Designing a minibinder for a Blautia amino acid-binding protein

The target is an amino acid-binding protein from Blautia.

Target sequence: MFIEQLSIFLENRPGKLKGIADALKENQINIISLGLSDTTDYGIARMIVSDSARAKQVLLEKGYTAVLTPVLVVELQQEVGALSRIMDTLSAKGLNLEYMYALVTGKEGGAMVVKTSDQARTYQTLKDAGMKMFSEEELNDLKK

Starting binder: SEEEKKEKELLKEVKELAKELREEYKKAKPSEKGKVMNQFEIKLAIALAKYAGKSKELVNEVWDILFDVYEKVLAEN

Predicted structure:
């Protein structure tokens, strides 16, 4: 049960994120979540959007490098203890957390995008621990 | 109203988190910047969870804060 994440490779310049956000808004594509990574050479914007295939097409046409990656979106049932338990559970199974970031848009309580070294094992591990993970259909209800 | 007070409290908390991110990201060693970002994202998720009925205007104001701090973090490194 994986969600499509849009990853966009950034130049290290001011205003680059604004340009991407404007392009998506002009095409009536909502940003649900945004996470940022920075390396010594470039940045990566990672986002969940209302229409990932169309978003990728729009951004490619504007000259951005954009790819789709499968990720998990995990609901936070207990704000403080649940996150610590999630991270401990993944570590105990040898699942390396690559990144995570918050969901911003939507009516849901706390939720996070999670990416690890082995997404299939991560899915099963979190499901066995009683965590709710969103489907694409459930996230489509959030795109308003 | 009570709803407007809660929305203003959320915006204040998000602004404080954004200020903390910028300050801590700037100080952090390169190897620690990922941890700093992860801690910010966790705190942001918790803050957002407190208010499940967020208006579109509130969400847009949160996005304005986030885009601003993310652009600054990119520009400073």
């Amino acid at each position: 049960m994986f969600i499509e994440q849009l990853s966009i490779f950034l130049e290290n310049r001011p205003g680059k994120l604004k340009g991407i956000a404007d392009a998506l808004k002009e095409n009536q594509i909502n940003i649900i979540s945004l996470g940022l990574s920075d390396t010594t050479d470039y940045g990566i914007a990672r986002m969940i959007v209302s229409d990932s295939a169309r978003a990728k097409q729009v951004l490619l046409e504007k000259g951005y490098t954009a790819v789709l990656t499968p990720v998990l979106v995990v609901e936070l049932q207990q704000e403080v203890g649940a996150l610590s338990r999630i991270m401990d559970t993944l570590s105990a199974k040898g699942l390396n957390l690559e990144y995570m970031y918050a969901l911003v848009t939507g009516k849901e309580g706390g939720a996070m995008v999670v990416k690890t070294s082995d997404q299939a094992r991560t899915y099963q591990t979190l499901k066995d621990a009683g965590m709710k993970m969103f489907s694409e259909e459930e996230l489509n209800d959030l795109k308003k | 109203s009570e709803e407007e007070k809660k929305e203003k409290e959320l915006l204040k908390e998000v602004k404080e988190l954004a200020k903390e991110l910028r300050e801590e990201y700037k100080k952090a060693k390169p190897s620690e910047k990922g941890k700093v970002m992860n801690q910010f994202e966790i705190k942001l998720a918790i803050a957002l969870a407190k208010y499940a009925g967020k208006s579109k205007e509130l969400v847009n104001e949160v996005w304005d804060i986030l885009f601003d701090v993310y652009e600054k973090v990119l520009a400073e490194n």

All structures and outcomes here are model predictions, so experiments could tell a different story.

Q: What does N38F do to the starting binder, whose N38, in helix 2, only grazes target M100?

A: It is superior by the score and becomes the template, the design that further swaps build on. F38 nestles against target M87, L97 and M100, a greasy patch that probably suits an aromatic ring better than a small polar amide.

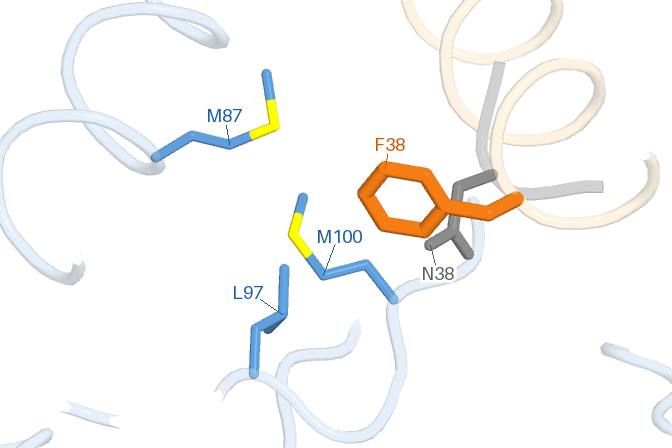
N38F beside target M87, L97 and M100, with the old side chain gray, the new one orange and target residues blue. The close-ups each come from a single predicted structure, whose polar contacts are dashed; the discussion ignores those that don't recur across predictions.

Q: What about K27N, at a helix 1 lysine with no lasting target contact?

A: The result is far inferior by the score. N27 makes no lasting contact either. Binder K54 loses its hold on target G106 and K107, but the contacts don't explain why.

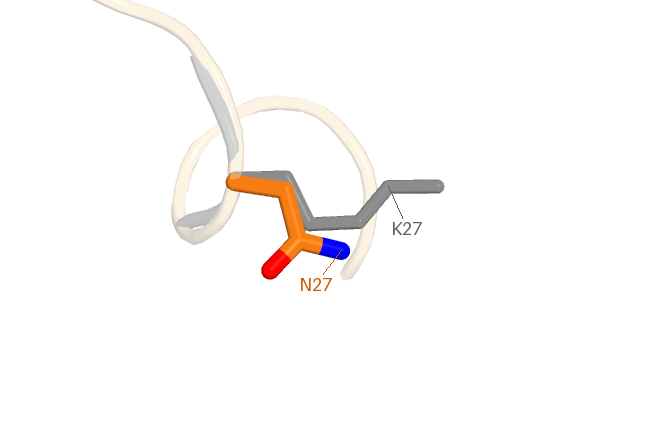
K27N, with no target residue near enough to draw.

Q: How does A45G+A49K fare, given that these helix 2 alanines touch target M112 and G109, respectively?

A: By the score, it is inferior. K49 reaches target L76, Q78 and G110 and hydrogen-bonds to the Q77 and E79 backbone, but G45 only skims the surface. Lost packing and glycine's tendency to loosen helices may outweigh those gains.

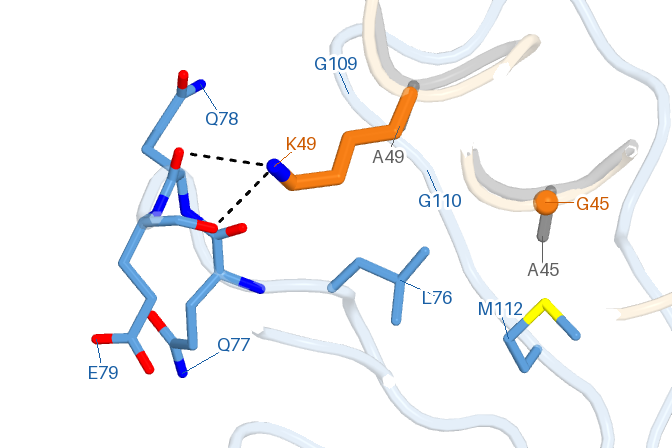
A45G+A49K near target L76, Q78, G109 and M112.

Q: What happens with A49T+K54V? Binder A49 touches target G109, while the loop residue K54 hydrogen-bonds to the backbone of target G106 and K107.

A: This pair is far inferior by the score. T49 only brushes the target around L76. V54 keeps the G106 bond but not the K107 one, and binder L66 leaves target V104. Both new side chains branch close to the backbone, which may fit poorly here.

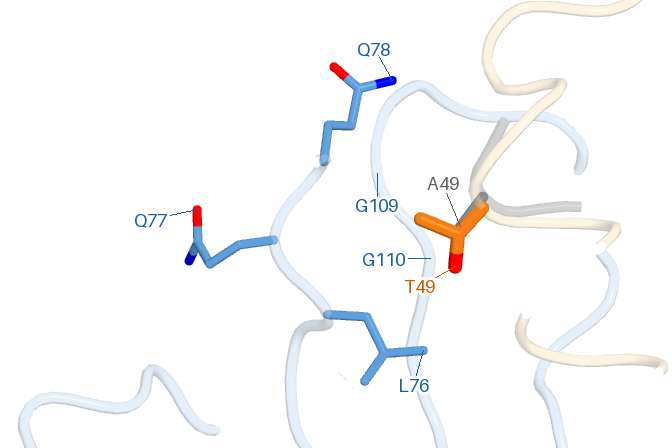
A49T near target L76, Q77, Q78 and G109.

Q: And M37Y+A52V, where helix 2's M37 rests on target L36 and the loop's A52 on target E108?

A: It comes out inferior by the score. Y37 stays on L36 and adds a hydrogen bond to its backbone, but V52 makes only glancing contacts. Valine may be awkward in this turn, though either swap could be responsible.

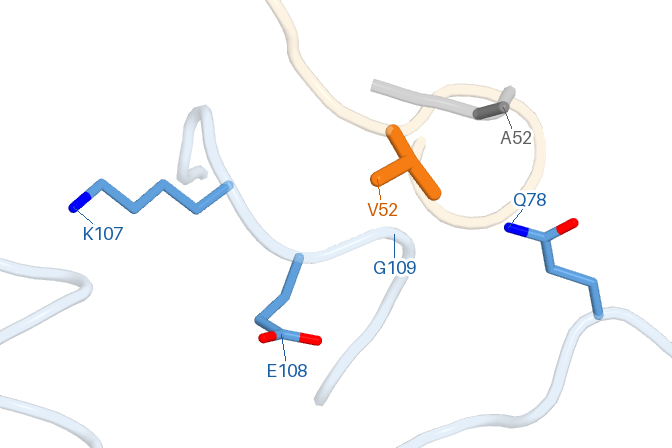
A52V near target Q78, K107, E108 and G109.

Q: In helix 2, K33 hardly reaches target D38, and A45 sits against target M112. What does K33M+A45P do?

A: The design is far inferior by the score. M33 finds no stable partner, while P45 touches target A102 and M112. Binder F38 loses target M87, and binder E41 loses its bond to A102, suggesting that proline distorts the helix.

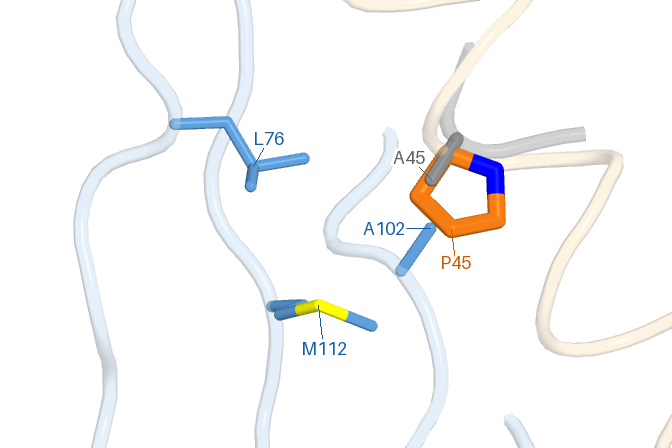
A45P beside target L76, A102 and M112.

Q: What comes of A49H+K54H, replacing the alanine on target G109 and the lysine on target G106 and K107?

A: By the score, this round is far inferior. H49 meets target L76, Q78 and G109 and bonds to nearby backbone, while H54 bonds to target T105. The old K54 bonds disappear, as does binder L66's contact with target V104, and the new contacts apparently do not compensate.

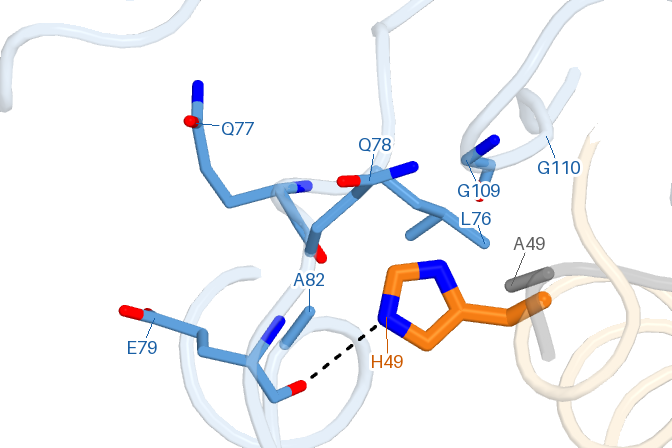
A49H among target L76, Q77, Q78, E79 and G109.

Q: How about L48W+A49T, where the helix 2 leucine lies on target V104 and the alanine on target G109?

A: It is far inferior to the template by the score. W48 still touches V104, and T49 meets target L76, Q78 and G110. Binder V59 and V62 both lose V104, so the bulky tryptophan may be crowding them out.

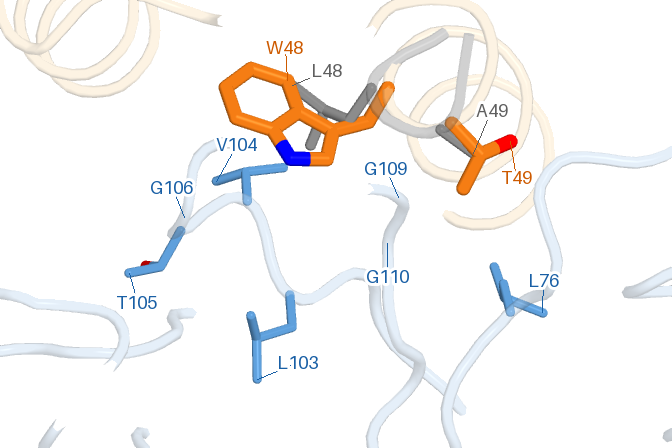
L48W+A49T near target L76, V104, G109 and G110.

Q: W63, in helix 3, covers target I31 through L34 and V104, and hydrogen-bonds to the V104 backbone. What does W63K do?

A: The swap proves far inferior by the score. K63 bonds to the I31 backbone and still touches I32 and V104, but gives up S33 and L34. A charged side chain probably suits this largely hydrophobic surface poorly.

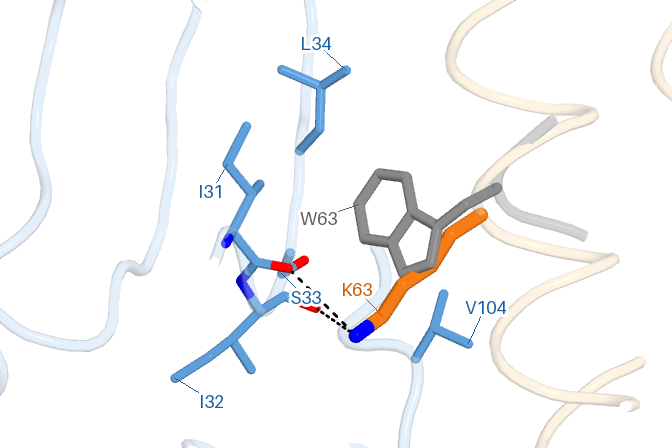
W63K against target I31 through L34 and V104.

Q: What about K56D+Y70N in helix 3, where K56 has no settled contact and Y70 lies across target L17, L34 and L36?

A: This is far inferior by the score, and the binder can no longer be placed reliably. Removing the ring from those leucines is a plausible cause, although the charge reversal may contribute.

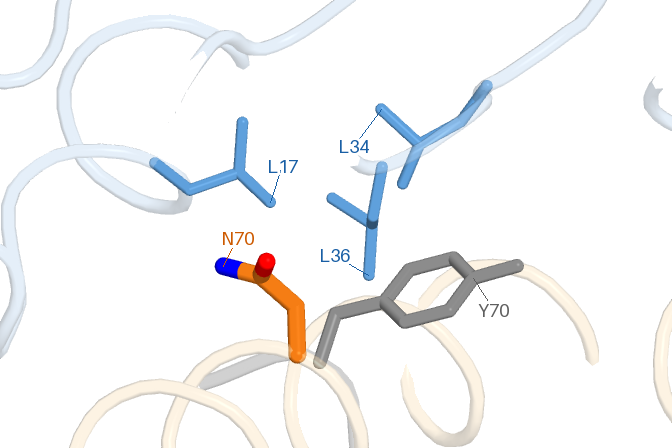
Y70N with target L17, L34 and L36.

Q: What is the effect of Y51S, at a helix 2 tyrosine that only skims target Q78 and K107 through G109?

A: By the score, it is far inferior. The predicted placement becomes uncertain, which such light contacts don't explain. The tyrosine might support the binder's own fold.

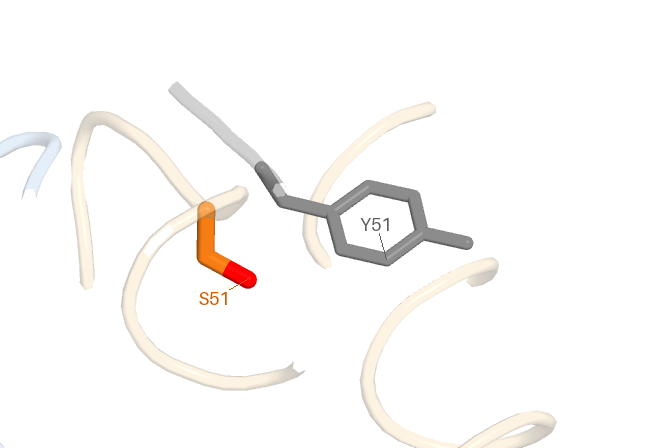
Y51S, with no target residue close enough to show.

Q: How does E41Q+W63I fare? E41, in helix 2, touches target Y101 and bonds to the target A102 backbone, while W63 covers target I31 through L34 and V104.

A: The pair is superior by the score and joins N38F in the template. Q41 keeps the same contacts without the charge. I63 retains I31, I32, S33 and V104, while binder L66 and Y70 make new contacts with L34. Unlike lysine, isoleucine keeps this spot hydrophobic, which may help, but neither swap can be credited alone.

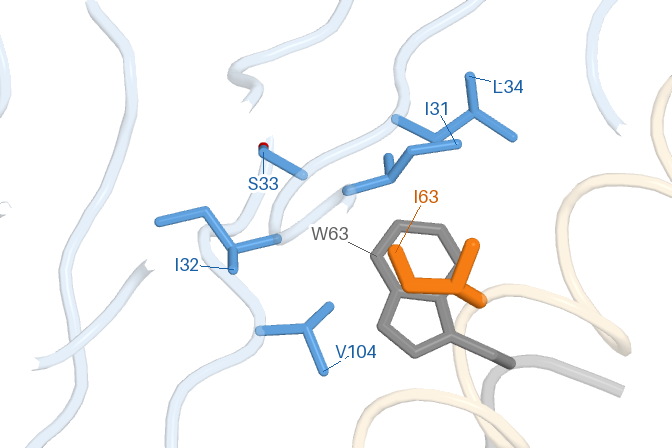
W63I against target I31 through L34 and V104.

Q: What does L66M do at the helix 3 leucine now resting on target L34?

A: It is about level by the score, so the template keeps L66. M66 also touches L34, suggesting that either hydrophobic side chain can fill the space.

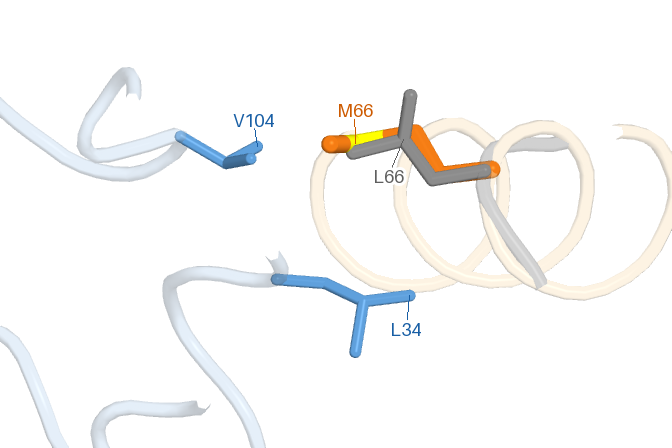
L66M beside target L34 and V104.

Q: And A49M+K54F+V59A? Binder A49 touches target G109, K54 now just grazes target G106, and helix 3's V59 lies on target V104 and T105.

A: Superior by the score, this becomes the template. M49 spreads over target L76, Q78, E79, V80 and G109, and its backbone bonds to Q78. F54 covers T105 and G106, A59 keeps V104, and binder I46 gains V80. Broader nonpolar packing on these loops is a likely reason, though the three swaps' effects can't be separated.

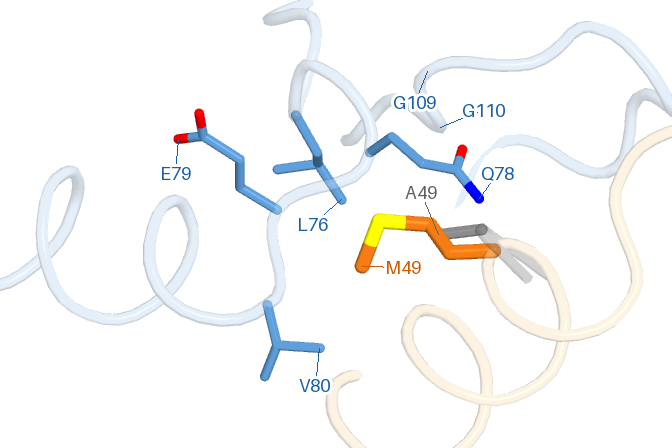
A49M among target L76, Q78, E79, V80 and G109.

Q: F67, in helix 3, sits among target L17, A21, I31, L34 and M47. What happens with F67R?

A: The outcome is far inferior by the score. Of those partners, R67 keeps only L17. The hydrophobic pocket probably offers little to offset the cost of burying a charge.

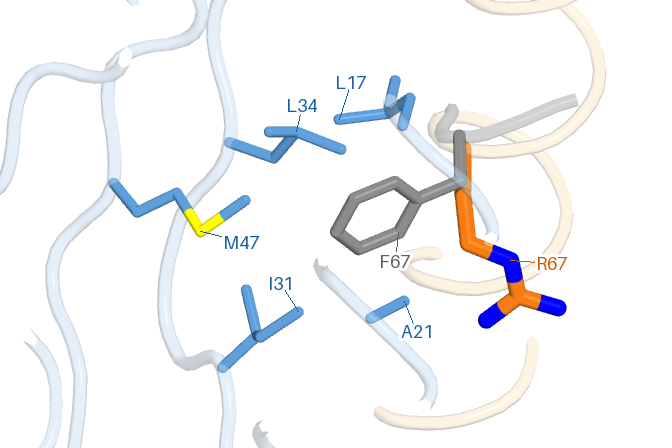
F67R with target L17, A21, I31, L34 and M47.

Q: What about V62P+E71D in helix 3? V62 touches target V104, and E71 hydrogen-bonds to the target backbone from G15 through K18.

A: By the score, the pair is far inferior. P62 still touches V104, but D71 bonds only to L17 and K18. Aspartate may be too short to engage the whole stretch, and proline may disrupt the helix.

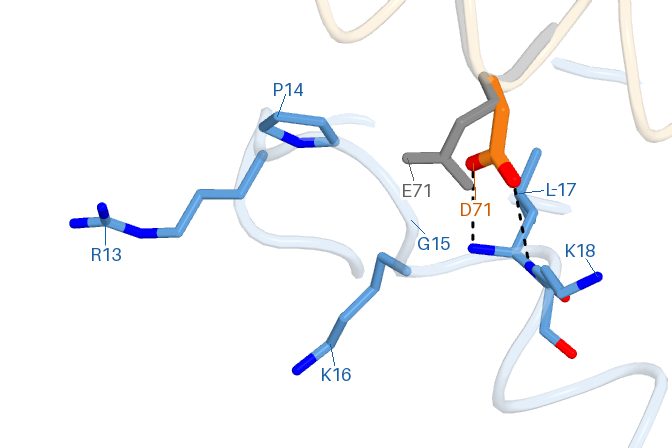
E71D beside target R13 through K18.

Q: How does F38Y+L48E fare in helix 2, where F38 lies on target M87, L97 and M100, and L48 on target V104?

A: It is far inferior by the score. The binder shifts, Y38 has no lasting contact, and E48 scarcely reaches V104. Adding a hydroxyl and a charge at two greasy sites probably disfavors their burial.

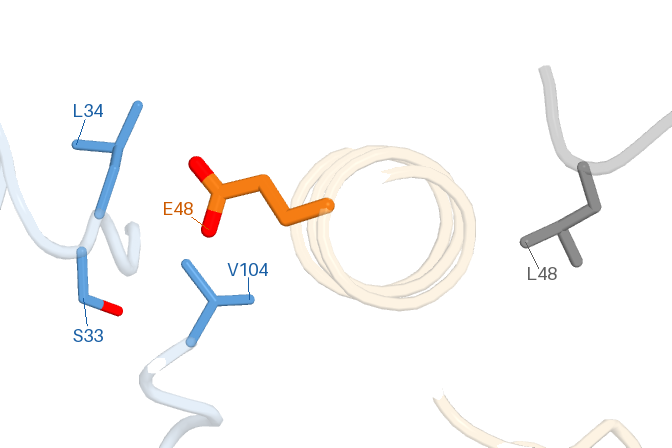
L48E near target S33, L34 and V104, with the old binder laid onto the new pose.

The best design overall carries N38F+E41Q+A49M+K54F+V59A+W63I. It is far superior to the start by the score, and its interface is predicted with confidence.

Final binder: SEEEKKEKELLKEVKELAKELREEYKKAKPSEKGKVMFQFQIKLAIALMKYAGFSKELANEVIDILFDVYEKVLAEN

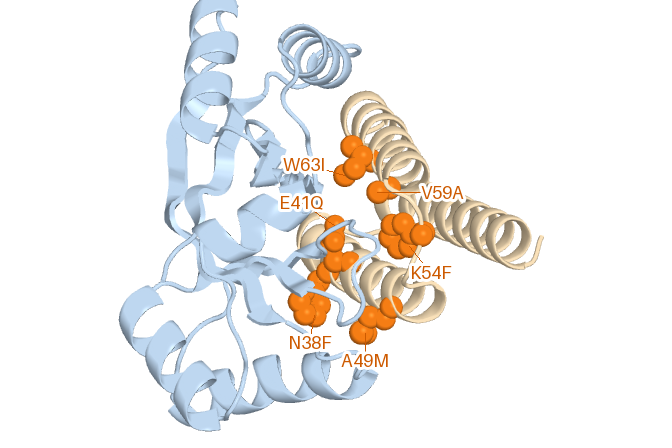
The final complex, with the target pale blue, the binder pale orange and side chains that differ from the start as orange spheres.

So what does this target want? The predictions favor two largely hydrophobic helix faces. On binder helix 2, that means phenylalanine at 38 for target M87, L97 and M100, alanine at 45 for target M112, and leucine at 48 for target V104. Methionine at 49, phenylalanine at 54 and alanine at 59 are favored as a set against the target's loops.

On binder helix 3, they favor a hydrophobic residue at 63, leucine or methionine at 66, and aromatic rings at 67 and 70, together covering the surface around target L17, I31, L34 and L36. The main polar anchors reach for target backbone: binder Q41 to A102, and binder E71 to G15 through K18.

The predictions disfavor positive charges at binder positions 63 and 67, along with designs that put proline or glycine into the contacting helices, add polarity at 38 and 48, or carry threonine at 49, though those swaps come only in combinations. They also favor keeping binder K27 and Y51, despite how little of the target either touches.